Mutations in a helical minibinder against a DUF86 protein

The starting design was a 65-residue minibinder that laid two helices against a mostly helical face of its target, a DUF86 domain-containing protein from Acidimicrobiia. All structures and outcomes here were computed, and none was checked by experiment.

Target sequence: MTPAGPDREVVGRRLRALDDALADLEILRDVSVDRLRAEPLTRAAAERLLQVVVDLAIDVNAHLVVTALGRAPATGRESFTLLVDVGAIDQELADRLAPSAGLRNVLVHRYTDIRVELVAAAIGPVLDDFAAYVRAVATHIA

Starting binder: MSRFRRIAVEYLREEAAEFIRFLAEHGGQASPEIYELLIRLIGHLFKRIEDFDMFDDEEDFEEAQ

A model of the two together, with the target as the first chain:
């Protein structure tokens, strides 16, 4: 079921916020592991922007899933997989996106000793996969 | 669901406060590019908090108590 009227406006606003977060994260696309080790502020920005991107998408997912299926997703990971049932994204994209919920869960532990290599490695795929997410969801609600 | 939303908002408020303190204490050491990014990040957190507050359900929150 495709959102209409006010629901489409809410989802559209959240997608714009997601696009803005992706544009900011893009600044860090090619950041080196060495720079992340040397610059705590840059590492904090990377980690938190990754979390913001995933969280904004999960917020959109929850809205779409409740609207179309009449129930809330139990987890962030499920919220991506249920979007296939909604018809908003295909299975291949859902498979690429769902693991990001695990990344988000690790990142929420405020500046813990997450491996900086994981942070650096996640930026490119998050940028690419969530850009595809935004396009797919925008088409779904059009 | 409203309990999850309230927990998420409290977490976001704590994150924003930590970043504001972190920026106040160390922001002069960031390059201009990173300083602007941190400011926009704080903006993203507040926008998300505001979005949750727009859909706050006082009744669900009270039920969770």
């Amino acid at each position: 079921m495709t959102p209409a009227g006010p629901d489409r406006e809410v989802v559209g606003r959240r997608l714009r916020a997601l696009d803005d977060a992706l544009a900011d994260l893009e600044i860090l696309r090619d950041v080196s592991v060495d720079r992340l080790r040397a610059e705590p502020l840059t590492r904090a920005a990377a980690e938190r922007l990754l979390q913001v991107v995933v969280d904004l998408a999960i917020d959109v997912n929850a809205h779409l899933v409740v609207t179309a299926l009449g129930r809330a997703p139990a987890t962030g990971r499920e919220s991506f997989t249920l979007l296939v049932d909604v018809g908003a994204i295909d299975q291949e994209l859902a498979d690429r996106l769902a693991p990001s919920a695990g990344l988000r869960n690790v990142l929420v532990h405020r500046y813990t000793d997450i491996r900086v290599e994981l942070v650096a490695a996640a930026i490119g795929p998050v940028l690419d996969d969530f850009a595809a997410y935004v396009r797919a969801v925008a088409t779904h609600i059009a | 669901m409203s309990r999850f939303r309230r927990i998420a908002v409290e977490y976001l408020r704590e994150e924003a406060a930590e970043f504001i303190r972190f920026l106040a204490e160390h922001g002069g050491q960031a390059s201009p590019e990173i300083y602007e990014l941190l400011i926009r990040l704080i903006g993203h957190l507040f926008k998300r908090i505001e979005d949750f507050d727009m859909f706050d359900d006082e009744e669900d929150f009270e039920e969770a108590q």

On the binder's first helix, Glu15 and Glu18 paired with target Arg48 and Arg110, while Phe19, Phe22 and His26 covered the area around target Leu41 and Ala44. On the second helix, Ile34, Leu37, Leu38 and Leu41 met a largely nonpolar patch that included target Leu28, Leu41, Ala45 and Leu49. Further along, binder Arg40 and His44 engaged target Asp24, and binder Arg48 paired with target Asp55 and Asp59. This design served as the first reference, and all mutations were in the binder.

Leucine 38 to glycine with leucine 45 to methionine, both in the second helix, far outperformed the start in silico. Leu38 had rested on target Leu41 and Ala45, where glycine made no lasting contact, and position 45 only grazed target Val52 before and after. Binder Phe19 and Leu23 now reached target Leu41, and binder His26 reached target Pro40, although binder His44 and Phe55 lost some packing. Removing the leucine may have let the first helix settle closer, but neither mutation was tested alone. The pair became the reference.

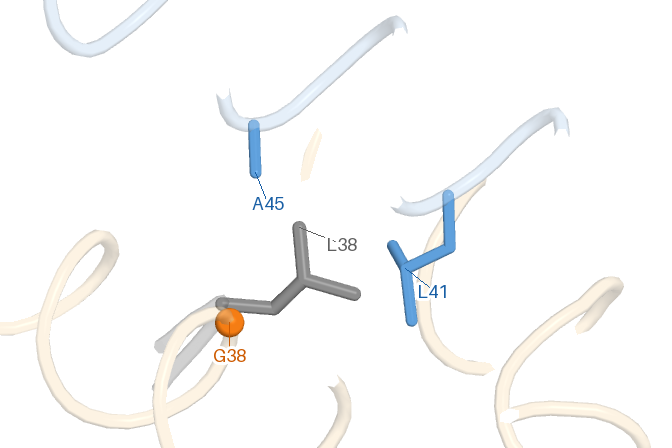
Leucine 38 to glycine beside target Leu41 and Ala45, with the old side chain in gray, the new residue in orange and target residues in blue. Dashes in these pictures mark polar contacts in a single prediction; only those that persist from model to model count as bonds in the text.

Tyrosine 35 to lysine with leucine 37 to alanine was predicted to bind far more weakly, and no reliable pose emerged. Tyr35 had only brushed target Leu41, whereas Leu37 had sat among target Asp24, Leu28, Ala45 and Leu49. Alanine was probably too short to fill that space, though the lysine may have contributed.

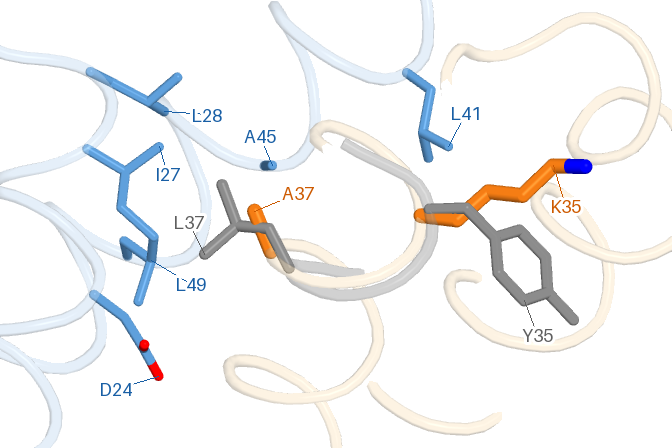
Leucine 37 to alanine and tyrosine 35 to lysine, overlaid on the reference pose near target Leu28, Leu41, Ala45 and Leu49.

Glutamate 15 to glutamine with histidine 44 to tyrosine came out behind in the prediction. Position 15 exchanged a hydrogen bond to target Gln51 for packing against target Arg48. Tyr44 kept the histidine's hydrogen bond to target Asp24, added others to the backbone of Asp20 and Ala21, and extended to Leu49 and Val52. Binder Arg48, meanwhile, lost touch with target Leu56.

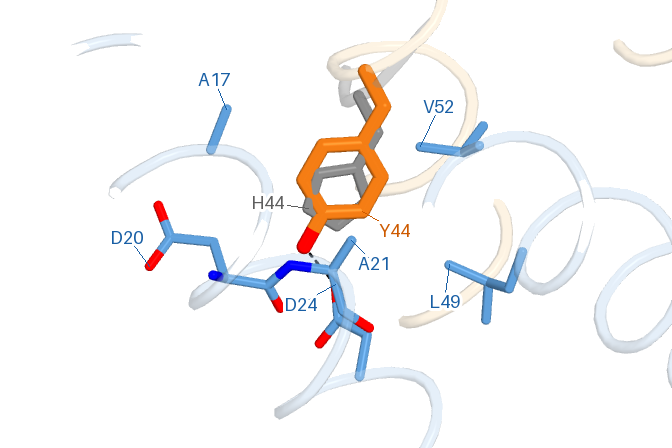
Histidine 44 to tyrosine among target Asp20, Ala21, Asp24, Leu49 and Val52.

Leucine 41 to arginine with phenylalanine 52 to asparagine was computed to be highly unfavorable, leaving no trustworthy complex. Binder Leu41 had lain against target Ala45, Arg48 and Leu49, while Phe52, in a loop, had skimmed target Arg14 and Asp59. An arginine at 41 would put positive charge in a nonpolar site beside a target arginine, which seemed the likelier cause.

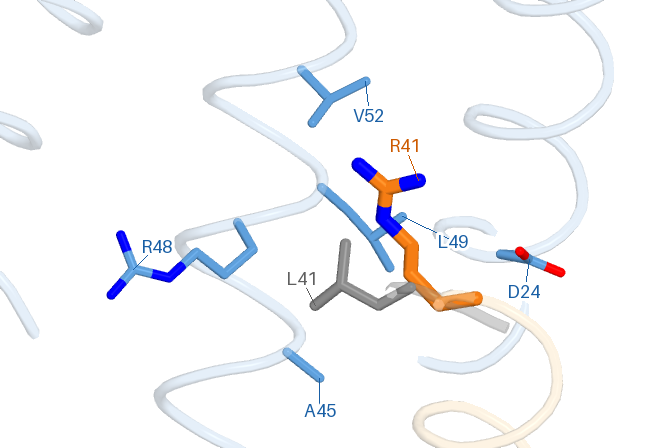
Leucine 41 to arginine near target Ala45, Arg48 and Leu49.

Glutamate 15 to asparagine with histidine 26 to tyrosine left predicted binding essentially unchanged. The shorter Asn15 lost the hydrogen bond to target Gln51, and Tyr26 leaned on target Pro40 as the histidine ring had. Both first-helix positions appeared to have some latitude, but the mutations were not kept.

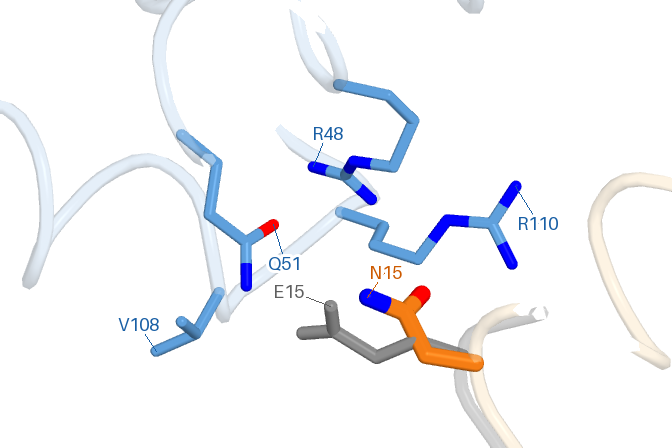
Glutamate 15 to asparagine with target Arg48, Gln51, Val108 and Arg110.

Phenylalanine 19 to tyrosine gave a poorer predicted binder. Either ring lay against target Leu41 and Ala44, so the contacts offered no clear explanation. The added hydroxyl may have been costly to shield from water on such a nonpolar surface.

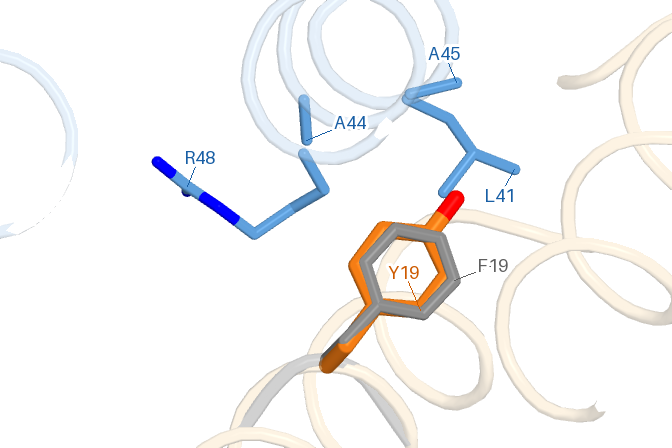
Phenylalanine 19 to tyrosine beside target Leu41, Ala44, Ala45 and Arg48.

Glycine 27 to valine with aspartate 51 to lysine underperformed severely in silico and could not be placed with confidence. Gly27 had made only glancing contact with target Leu41, and Asp51 had formed a salt bridge with target Arg13. A lysine would probably be repelled by that arginine and neighboring Arg14, although bulk at 27 could also have hurt.

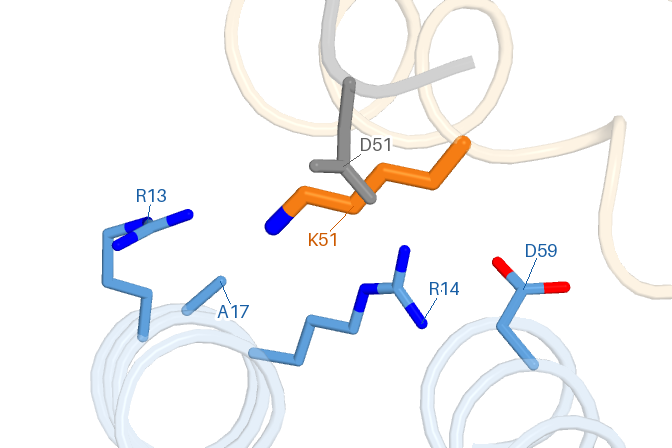
Aspartate 51 to lysine near target Arg13, Arg14, Ala17 and Asp59.

Leucine 37 to tyrosine, made alone, fell far behind the reference in the prediction. No dependable pose remained. The site lined by target Asp24, Leu28, Ala45 and Leu49 apparently could not take a large, rigid ring. Together with the earlier alanine mutant, this suggested a space sized for leucine.

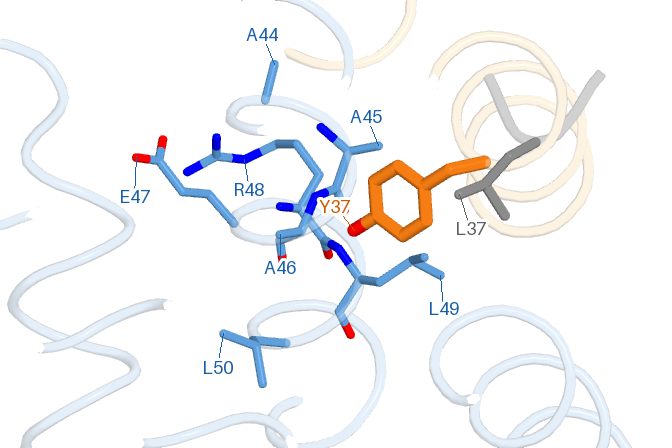
Leucine 37 to tyrosine, overlaid on the reference pose beside target residues Ala44 through Leu50.

Histidine 44 to tyrosine, this time by itself, was predicted to bind more weakly. Tyrosine again reached target Leu49, Val52 and the backbone of Asp20 and Ala21. Elsewhere, binder Glu15, Phe19 and Arg48 lost interactions with target Gln51, Ala44 and Asp55, respectively. The larger ring may have gained its local contacts by nudging the rest of the binder out of position.

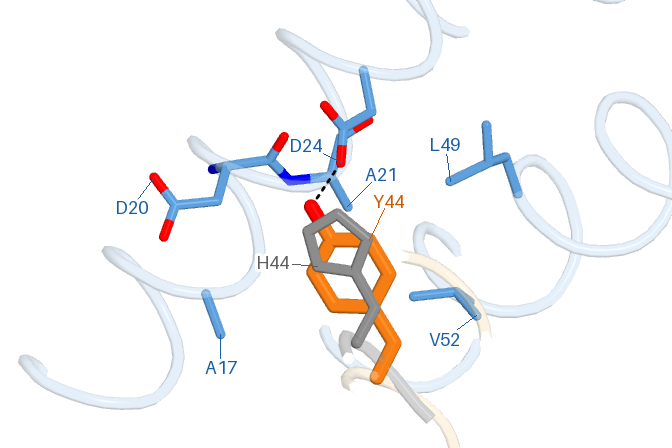
Histidine 44 to tyrosine with target Ala17, Asp20, Ala21, Asp24, Leu49 and Val52.

Glutamate 18 to aspartate with arginine 40 to tyrosine was a much poorer predicted binder, with no credible placement. Glu18 had formed a salt bridge with target Arg110, and Arg40 with target Asp24. Aspartate shortened the reach of one side chain and tyrosine removed the charge of the other, so either could have been responsible.

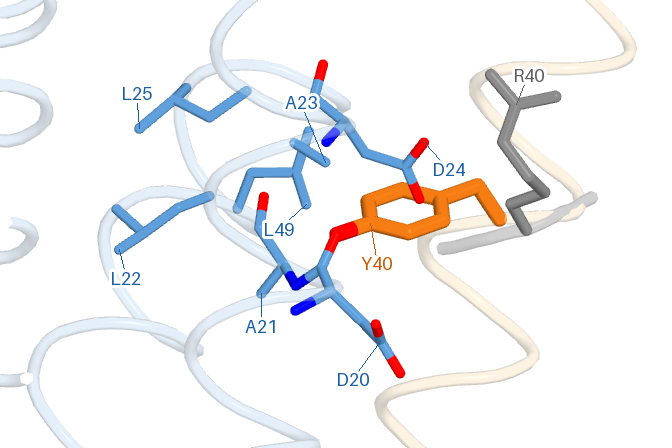
Arginine 40 to tyrosine, overlaid on the reference pose near target Asp20, Ala21, Asp24 and Leu49.

Tyrosine 11 to alanine with histidine 44 to asparagine was computed to be unfavorable. Position 11 had no persistent target contact in either form. His44 had lain over target Asp20 and Ala21 and hydrogen bonded to Asp24, whereas Asn44 scarcely reached Asp24. Histidine thus seemed a good middle size between asparagine and tyrosine, though the alanine's share was unknown.

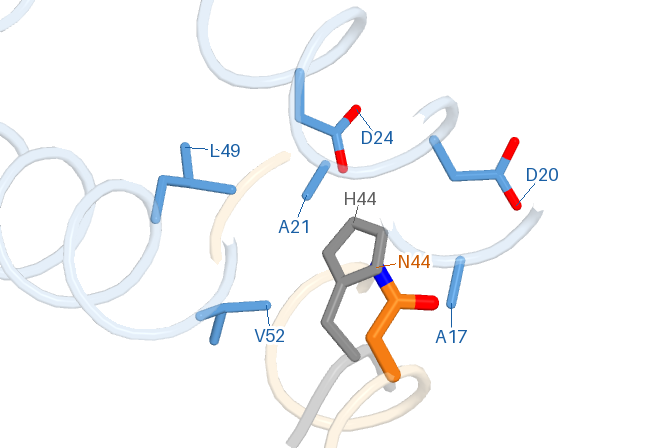
Histidine 44 to asparagine near target Asp20, Ala21 and Asp24.

Arginine 48 to methionine was predicted to bind more tightly. The arginine's salt bridges to target Asp55 and Asp59 disappeared, but methionine stayed against Asp55 and Leu56 and added Val52. Binder Arg5 took over the pairing with target Asp59. A flexible nonpolar side chain plausibly suited the valine and leucine better, and exposed salt bridges often contribute little because water competes for the charges. This mutant became the reference.

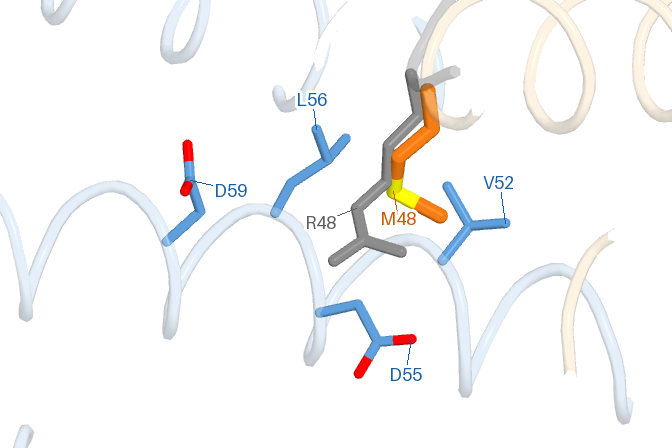
Arginine 48 to methionine with target Val52, Asp55, Leu56 and Asp59.

Glycine 27 to isoleucine with aspartate 60 to valine underperformed the new reference in silico. Position 27 lost its faint contact with target Leu41, loop position 60 held no stable contact either way, and binder Phe55 picked up target His63. These changes did not explain the decline.

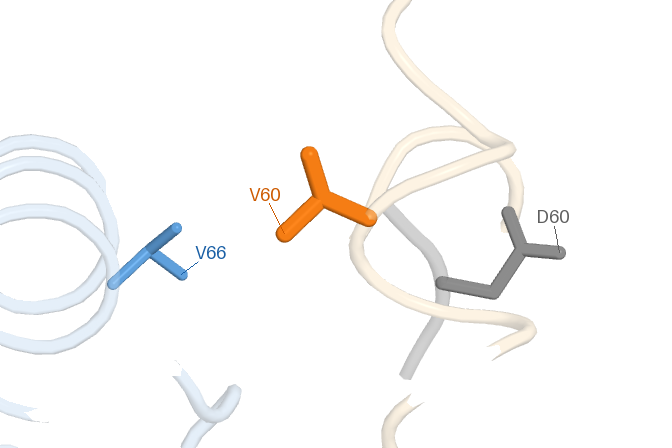
Aspartate 60 to valine near target Val66, with the earlier binder overlaid on the new pose.

Phenylalanine 22 to leucine with leucine 23 to arginine came out ahead in the prediction. Phe22 had covered target Pro40, Leu41 and Ala44, while Leu22 only brushed the latter two. Arg23 rested on target Leu41 as Leu23 had, perhaps using its carbon chain and leaving its charge in water. The gain was not evident from the contacts and could not be assigned to either mutation. Both were carried into the reference.

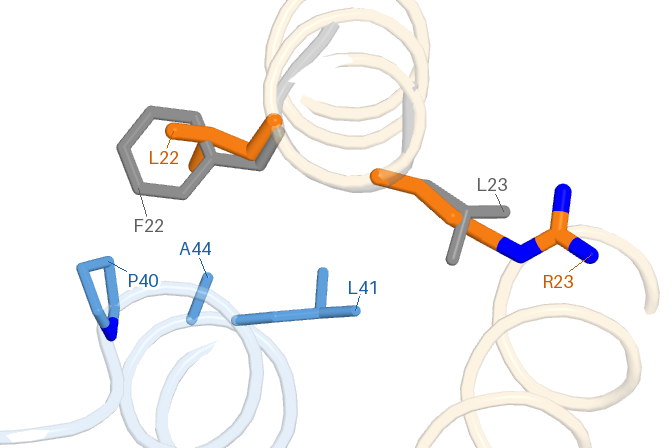
Phenylalanine 22 to leucine and leucine 23 to arginine beside target Pro40, Leu41 and Ala44.

Glutamate 33 to lysine with methionine 45 to phenylalanine was predicted to bind much more weakly. Position 33 still touched target Ile27 and position 45 still touched target Arg48, but binder Arg5 now lay close to target Arg14. That repulsion, the charge reversal at 33 or the stiffer ring at 45 could each have played a part.

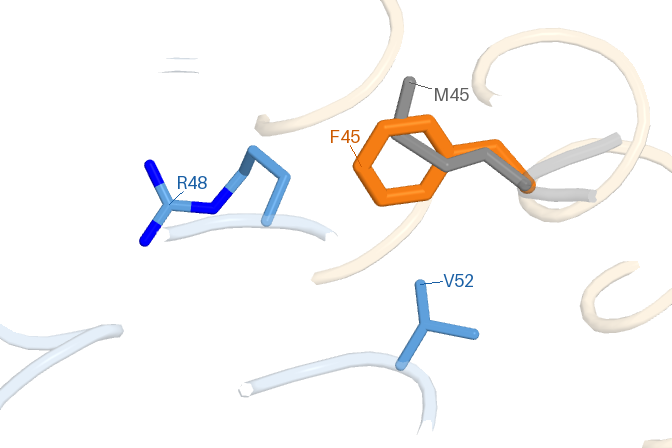
Methionine 45 to phenylalanine with target Arg48 and Val52.

Glutamate 36 to arginine with glutamate 58 to arginine came out about level in the prediction. Neither the helix position nor the loop position engaged the target steadily before or after, which probably explained why reversing their charges mattered so little. The reference was retained.

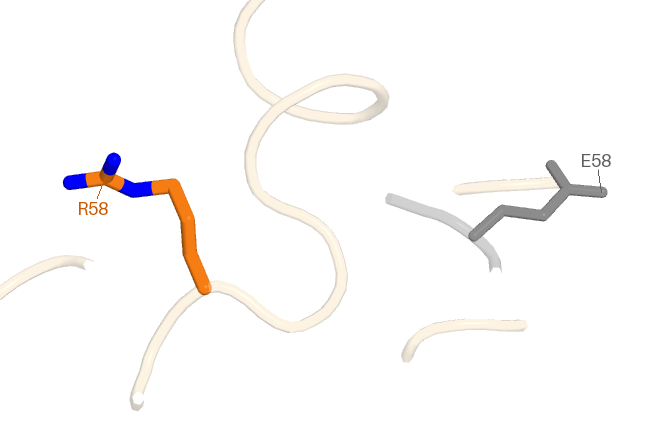
Glutamate 58 to arginine, with the earlier binder overlaid on the new pose and no target residue near enough to draw.

Arginine 5 to asparagine with leucine 41 to glutamine was computed to be strongly unfavorable, and its pose was uncertain. The mutations removed both the partner of target Asp59 and the nonpolar side chain that had met target Ala45, Arg48 and Leu49.

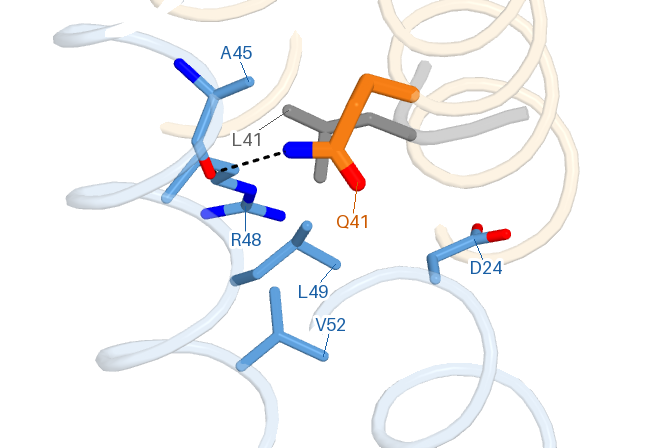
Leucine 41 to glutamine near target Ala45, Arg48 and Leu49.

Phenylalanine 4 to tryptophan with leucine 41 to glutamine also underperformed by a wide margin in silico, again without a reliable pose. Phe4 had lain on target Asp55, Ile58 and Asp59, where tryptophan might have been too bulky. Still, every mutant with a polar residue at binder position 41 had lost its pose, which pointed to the missing leucine as the common cause.

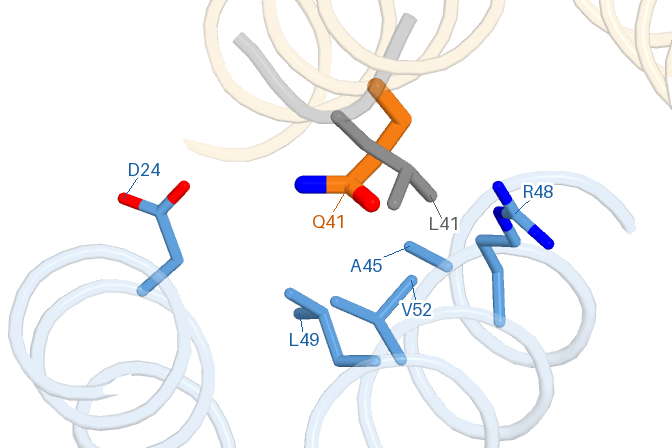
Leucine 41 to glutamine among target Asp24, Ala45, Arg48, Leu49 and Val52.

Glutamate 33 to leucine produced a far poorer predicted binder that could not be positioned convincingly. Glu33 had simply leaned on target Ile27, a contact that leucine should have suited, so packing did not account for the result. Since the mutant carrying lysine here also fared badly, the negative charge may have mattered, perhaps by stabilizing the beginning of the second helix.

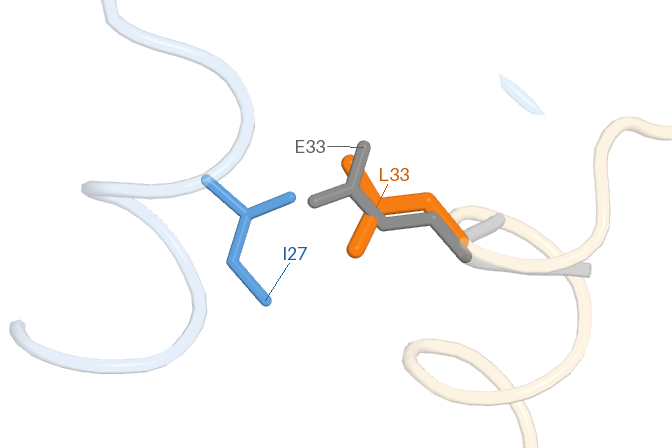
Glutamate 33 to leucine beside target Ile27.

The best design overall combined phenylalanine 22 to leucine, leucine 23 to arginine, leucine 38 to glycine, leucine 45 to methionine and arginine 48 to methionine. It far outperformed the start in silico, and its interface was modelled with confidence.

Final binder: MSRFRRIAVEYLREEAAEFIRLRAEHGGQASPEIYELGIRLIGHMFKMIEDFDMFDDEEDFEEAQ

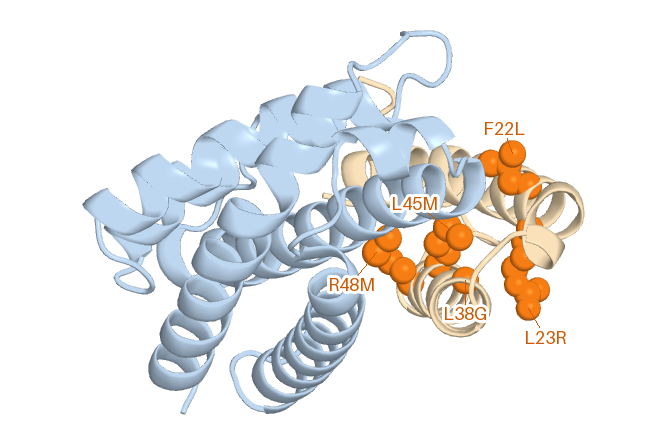
The whole final complex, with the target in pale blue, the binder in pale orange and side chains that differ from the start as orange spheres.

Against this target, the predictions favored a nonpolar center of closely matched size: binder Leu37 and Leu41 over target Leu28, Ala45 and Leu49, and binder Phe19 over target Leu41, Ala44 and Ala45. They preferred methionine to arginine at binder position 48, facing target Val52 and Leu56. Binder Gly38 with Met45, and Leu22 with Arg23, were favored as pairs. Around that center, the better predicted binders kept Arg40 and His44 on target Asp24, Asp51 near target Arg13 and Arg14, and Glu33 beside target Ile27.

The predictions argued against tyrosine at binder positions 19, 37 and 44, even where it added contacts, and against leucine at 33. From paired mutations only, they also discouraged polar residues at 41, smaller side chains at 37 or 44, branched ones at 27, and lysine at 33 or 51.